The target is a glutaredoxin-dependent peroxiredoxin from Pentapetalae.

Target sequence: MAPIAVGDVLPDGTLSYFDADDKLQQVSVHSLAAGKKVIIFGVPGAFTPTCSLKHVPGFIEKAGELKSKGVDEIICISVNDPFVMKAWTKTYPENKDVKFLADGSATYTHALGLELNLGDKGLGTRSRRFALLVDDLKVKAANVESGGEFTVSSADDILKAL

Starting minibinder sequence: GLRRMKRLARAVERAVAEGDLERAAELYFEALEAYLEATAEGEDRGVSDINLISDEAFDRVKEYVRENLGEDVADLAFL

Predicted starting complex, target first:
Amino acid sequence: MAPIAVGDVLPDGTLSYFDADDKLQQVSVHSLAAGKKVIIFGVPGAFTPTCSLKHVPGFIEKAGELKSKGVDEIICISVNDPFVMKAWTKTYPENKDVKFLADGSATYTHALGLELNLGDKGLGTRSRRFALLVDDLKVKAANVESGGEFTVSSADDILKAL
Amino acid sequence: GLRRMKRLARAVERAVAEGDLERAAELYFEALEAYLEATAEGEDRGVSDINLISDEAFDRVKEYVRENLGEDVADLAFL
Repeated sequence: MAPIAVGDVLPDGTLSYFDADDKLQQVSVHSLAAGKKVIIFGVPGAFTPTCSLKHVPGFIEKAGELKSKGVDEIICISVNDPFVMKAWTKTYPENKDVKFLADGSATYTHALGLELNLGDKGLGTRSRRFALLVDDLKVKAANVESGGEFTVSSADDILKAL
Repeated sequence: GLRRMKRLARAVERAVAEGDLERAAELYFEALEAYLEATAEGEDRGVSDINLISDEAFDRVKEYVRENLGEDVADLAFL
């Protein structure tokens, strides 16, 4: 798949999470994003160092500023199952603005064209690091890393596109 | 736990400022261990309160690890 780019229509897909009642839910990406301005950012893996210590904390810290500029939803996805994502989310008890969604079979990451093969490192198929700004399903910014680097995909980088 | 992780993160920053990248890398791996221990023990204070390593220091430690421990180690330790 070609990587998602500015001007593309955001593909639909199904992601999963455990809700506040600990019930496993599925949600369509279009149901989250249609008619809204959303940020979707992706990480190579829950609990990994840069994802956990830099990328996610940056979006949590800047969530108020992002929302003040019209962002309706901020969504983190990772190629991990919803049990792992739930455990990882609990490490951010101050978080109230970032939704963590599981792409455990990498099917949505594949549709975005952002798969990262880490099989030789024992991690299997994962996601390149990225951040998208999407307005009513149209991609307005596509800040995609070559792999797990963290050079263009921060919350501050998305703020530049707002 | 979390207090230890915070002390170690600050120590990484100081070691980088002093040019002691070997020590900075050792402290970085200890800080990661402390982070994982804190999460396993249920010390859920939030990672954003403890982002105490500057981007510059993070990058310098990563490059040191890449040059001295190999690309695969650096890629995983800084994923």

All complexes here were modeled, so the structures and binding outcomes are predictions rather than measurements.

## Round 1: positions 46 and 47

The binder with G46→F + V47→D was a comparable predicted hit to the start, which remained the template. In the binder's loop, F46 gained a backbone hydrogen bond to target T91 and took over V47's packing against target Y92. D47, however, put negative charge near target E94, so the effects may have canceled.

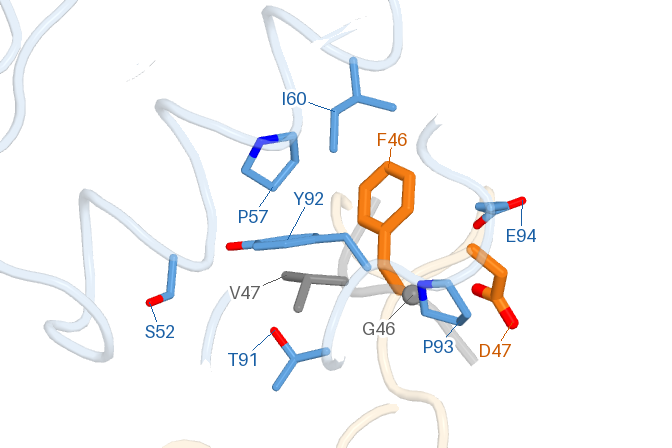
G46→F + V47→D near target T91, Y92 and E94, with old side chains gray, new ones orange and target residues blue. Only one of the repeated predictions is pictured each time, with dashes for its possible hydrogen bonds; only those that persist from model to model count as bonds in the text.

## Round 2: positions 39 and 58

With T39→A + F58→Y, predicted binding went up. On helix 3, Y58 kept phenylalanine's packing against target T50 and K54 and added hydrogen bonds to T50, while A39 on helix 2 gave up most contact with target T91. The new hydroxyl plausibly helped, though this round did not separate the substitutions. Both entered the template.

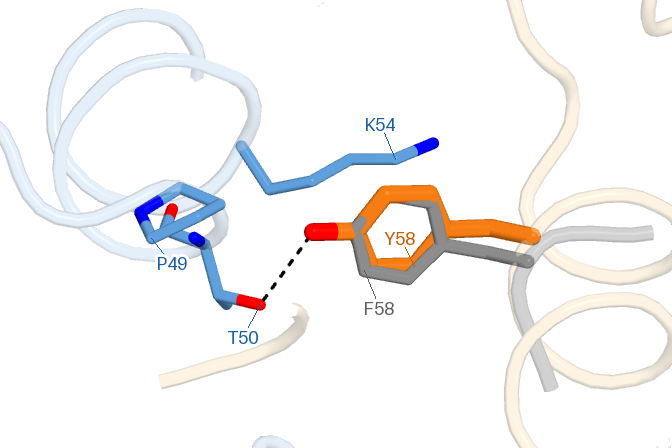
F58→Y beside target P49, T50 and K54.

## Round 3: positions 72 and 78

D72→H + F78→V was predicted to reduce affinity sharply and was dropped. In the template's helix 4, D72 formed a salt bridge with target K121, and F78's backbone hydrogen-bonded to target T50. The variant could not be placed reliably on the target, so blaming the lost charge or the lost ring would be guesswork.

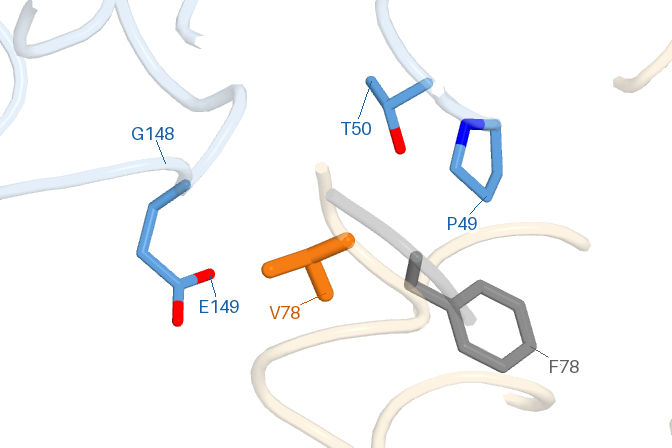
F78→V near target P49, T50 and E149.

## Round 4: positions 58 and 79

The binder with Y58→F + L79→I was a weaker predicted hit, so the template stood. At the C-terminus, I79 preserved leucine's packing against target P44, T48 and L118, with some backbone hydrogen bonds rearranged. F58 lost tyrosine's hydrogen bonds to target T50, a likely cost given round 2, although isoleucine may also have contributed.

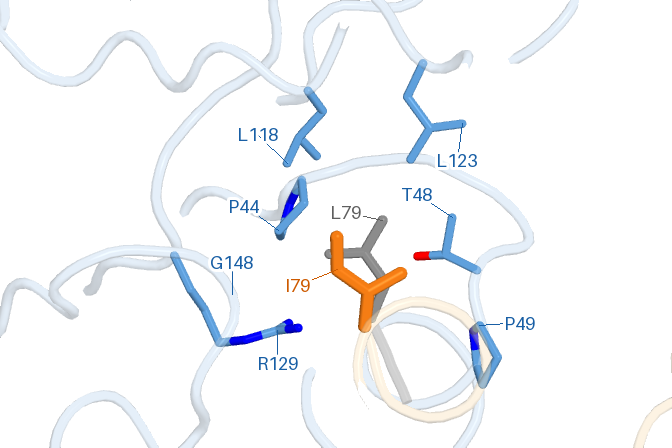
L79→I among target P44, T48, L118 and R129.

## Round 5: position 75

With D75→L, modeled binding rose, and the substitution joined the template. This helix 4 position lost its salt bridge to target K121 but still packed against it. Binder D72 gained packing on that lysine, and binder R66 gained a salt bridge to target E149. With D72 already supplying an acid, leucine may have better suited the lysine's hydrocarbon stem.

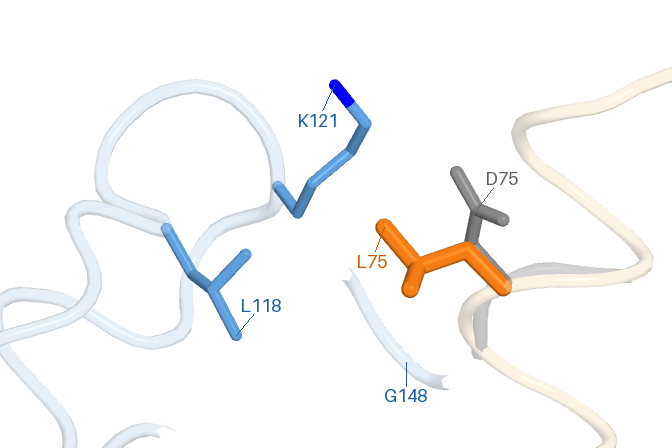
D75→L beside target L118, K121 and G148.

## Round 6: positions 36, 44 and 58

L36→Y + D44→F + Y58→W was a strongly affinity-enhancing change in the predictions and became the template. On helix 2, L36 had only grazed target F47, whereas Y36 packed against it and hydrogen-bonded to its backbone. Loop position 44 shifted its packing from target P93 to T91.

W58 kept a hydrogen bond to target T50 and spread across target P49, T50, L53 and K54. Broader aromatic coverage probably helped, but no single substitution can take the credit.

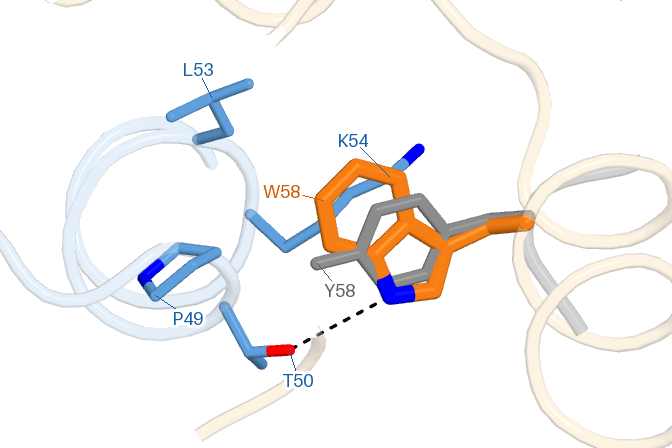
Y58→W against target P49, T50, L53 and K54.

## Round 7: positions 39, 44 and 76

The binder with A39→Q + F44→Y + L76→D was a far weaker predicted hit and was discarded. Q39 gained packing against target T91 while Y44 lost it, and binder Y36 stopped packing against target F47. On helix 4, D76 replaced a glancing contact with a salt bridge to target K121, which apparently could not offset the disturbed aromatic packing.

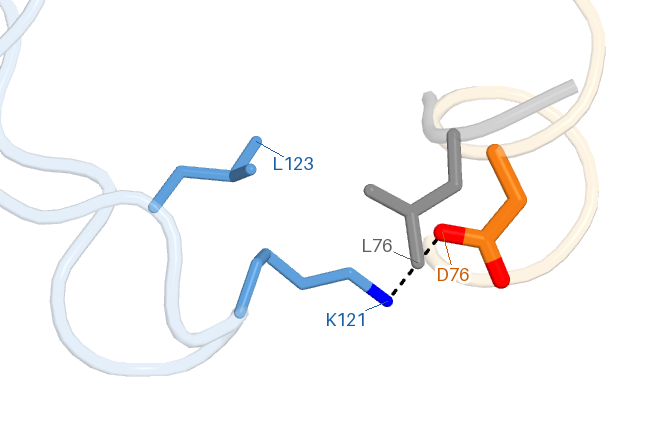
L76→D near target K121 and L123.

## Round 8: position 46

With G46→N, predicted binding stayed put, as did the template. Asparagine rested against target E94, which glycine had only brushed, suggesting that extra contact at this loop position was worth little.

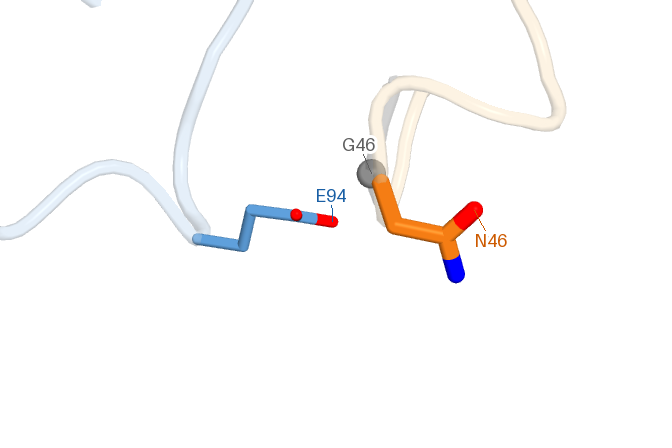
G46→N beside target E94.

## Round 9: positions 75 and 78

L75→P + F78→L was computed to reduce affinity and was not kept. P75 packed against target K121, and L78 retained the backbone hydrogen bond to target T50. Binder K62 traded its salt bridge with target E149 for a hydrogen bond to target T50. Proline may have strained helix 4, or the phenyl ring may have mattered.

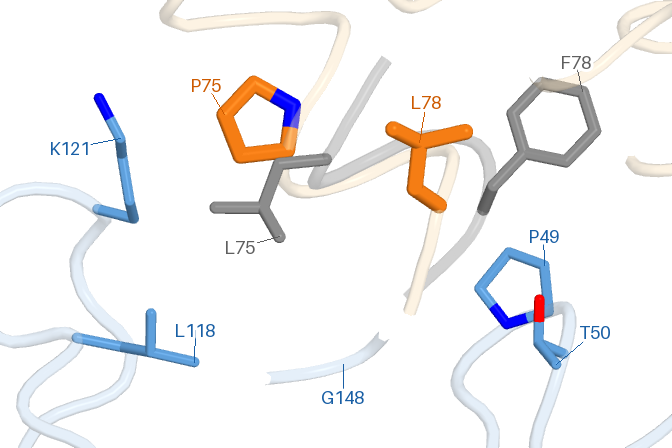
L75→P + F78→L near target T50, L118 and K121.

## Round 10: positions 62 and 76

The binder with K62→L + L76→S was predicted to be comparable to the template, which stayed. Binder positions 62 and 66 on helix 3 both lost their salt bridges to target E149, and S76, like leucine, made little contact. Those charge pairs therefore looked dispensable.

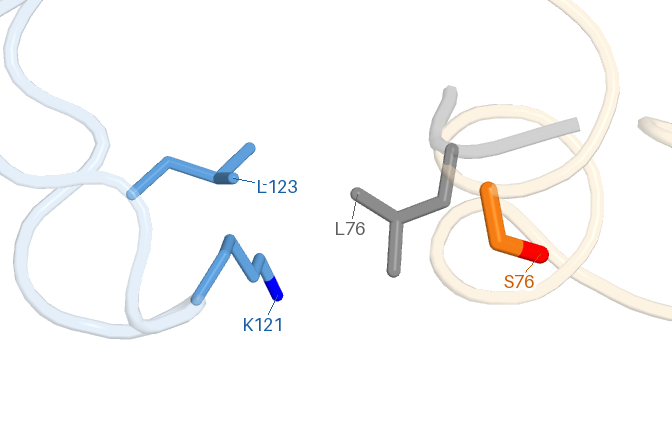
L76→S near target K121 and L123.

## Round 11: positions 44, 51 and 58

With F44→I + N51→R + W58→Y, expected binding went down, and the template was retained. I44 only skimmed target T91, and Y58 kept a hydrogen bond to target T50 but covered less than tryptophan had. In the loop, R51 left target K54 for a salt bridge with target E61, and binder I53 lost its backbone hydrogen bond to that lysine. Any of these losses could have contributed.

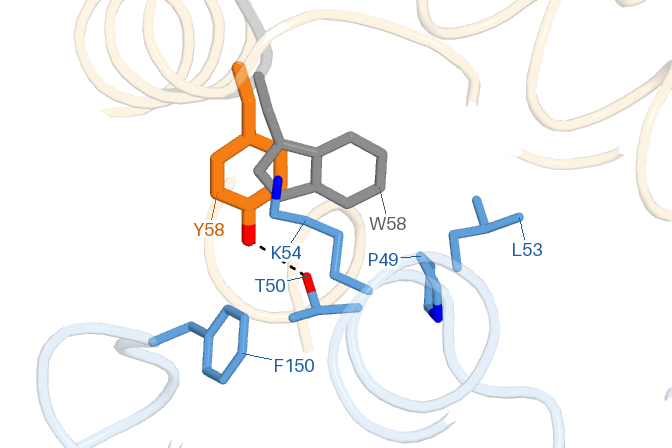
W58→Y beside target P49, T50, L53 and K54.

## Round 12: positions 35 and 76

Y35→G + L76→Q was strongly affinity-reducing in the models and was set aside. Glycine removed Y35's packing against target S52 and L53 and may also have loosened helix 2. Q76 hardly reached the target, and serine had been tolerated there, so losing Y35 was the likelier cause.

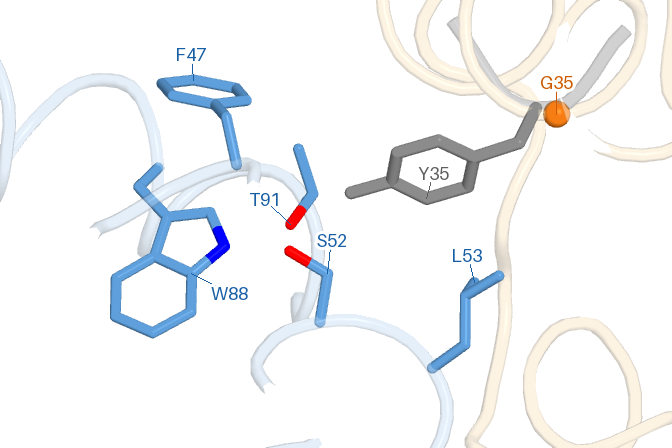
Y35→G near target F47, S52, L53 and W88.

## Round 13: position 54

The binder with S54→A was a comparable predicted hit and did not replace the template. Both residues made only marginal contact with target K54 from the loop. Binder W58 lost its hydrogen bond to target T50 without evident cost, hinting that tryptophan's packing mattered more.

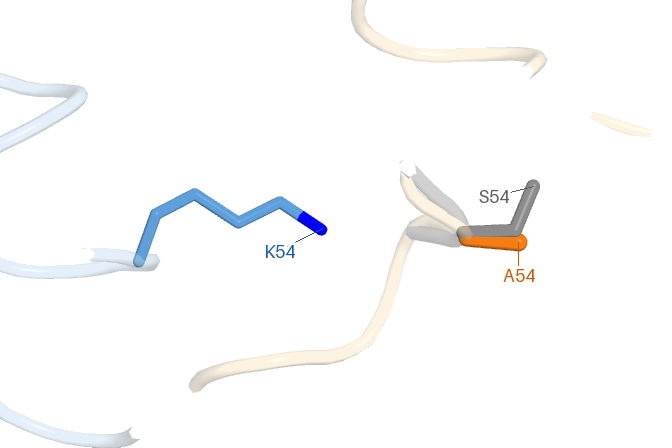
Binder S54→A beside target K54.

## Round 14: positions 28, 58 and 77

With Y28→L + W58→D + A77→V, computed binding fell, and none was carried forward. D58 still packed against target K54 but no longer covered target P49, T50 and L53. L28 on helix 2 lost a faint contact with target P49, while V77 on helix 4 gained a backbone hydrogen bond to target T50. A small acid was probably a poor replacement for tryptophan on this partly nonpolar patch.

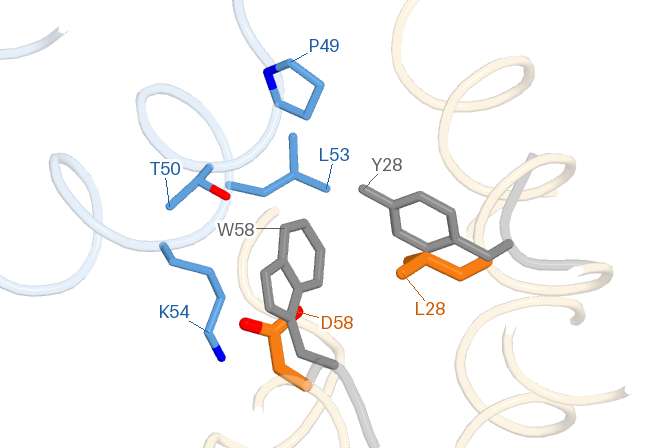
Y28→L + W58→D near target P49, T50, L53 and K54.

## Round 15: position 76

L76→M was predicted to be affinity-neutral, leaving the template unchanged. Methionine packed against target K121 and L123, which leucine had only grazed, while binder W58 lost its hydrogen bond to target T50. The added contact brought no apparent net benefit.

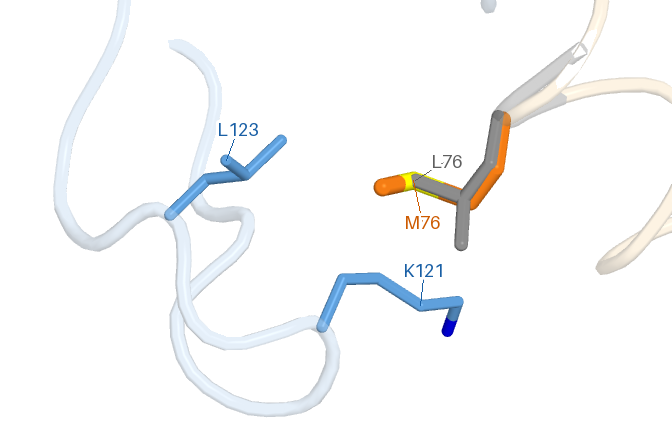
L76→M beside target K121 and L123.

## The best design and what the target wants

The best design was the round 6 template, predicted to bind far better than the start. It carried L36→Y + T39→A + D44→F + F58→W + D75→L, and its interface was modeled with confidence.

Final sequence: GLRRMKRLARAVERAVAEGDLERAAELYFEALEAYYEAAAEGEFRGVSDINLISDEAWDRVKEYVRENLGEDVALLAFL

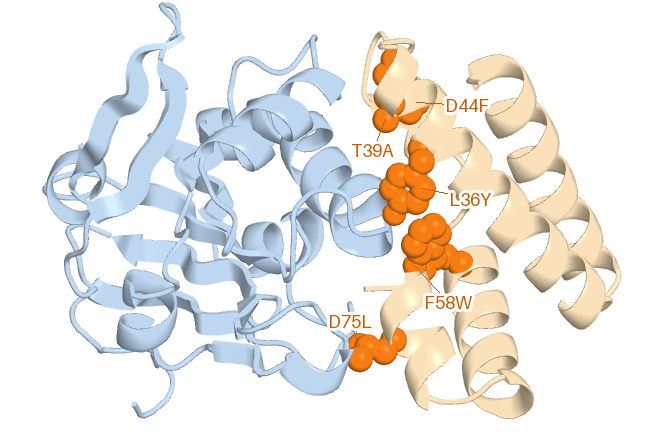
The final complex, with the target pale blue, the binder pale orange and side chains that differ from the start as orange spheres.

The predictions favored aromatic coverage of the target's F47 to K54 stretch, supplied by binder Y35, Y36 and W58, with binder F44 against target T91. Binder L79 provided aliphatic packing on target P44, T48 and L118, and the backbone of binder residues 78 and 79 hydrogen-bonded around target T50. Target K54 was held by binder N51, D55 and the I53 backbone. Near target K121, the preferred binder combination was an acid at 72 with leucine at 75.

Binder positions 46, 54, 62 and 76 tolerated some variation, and new salt bridges did not guarantee a gain. Although the evidence came from combined substitutions, the predictions argued against shrinking the aromatics at binder 35, 44, 58 and 78, removing the acid at 72, or putting glycine at 35 or proline at 75 within the helices.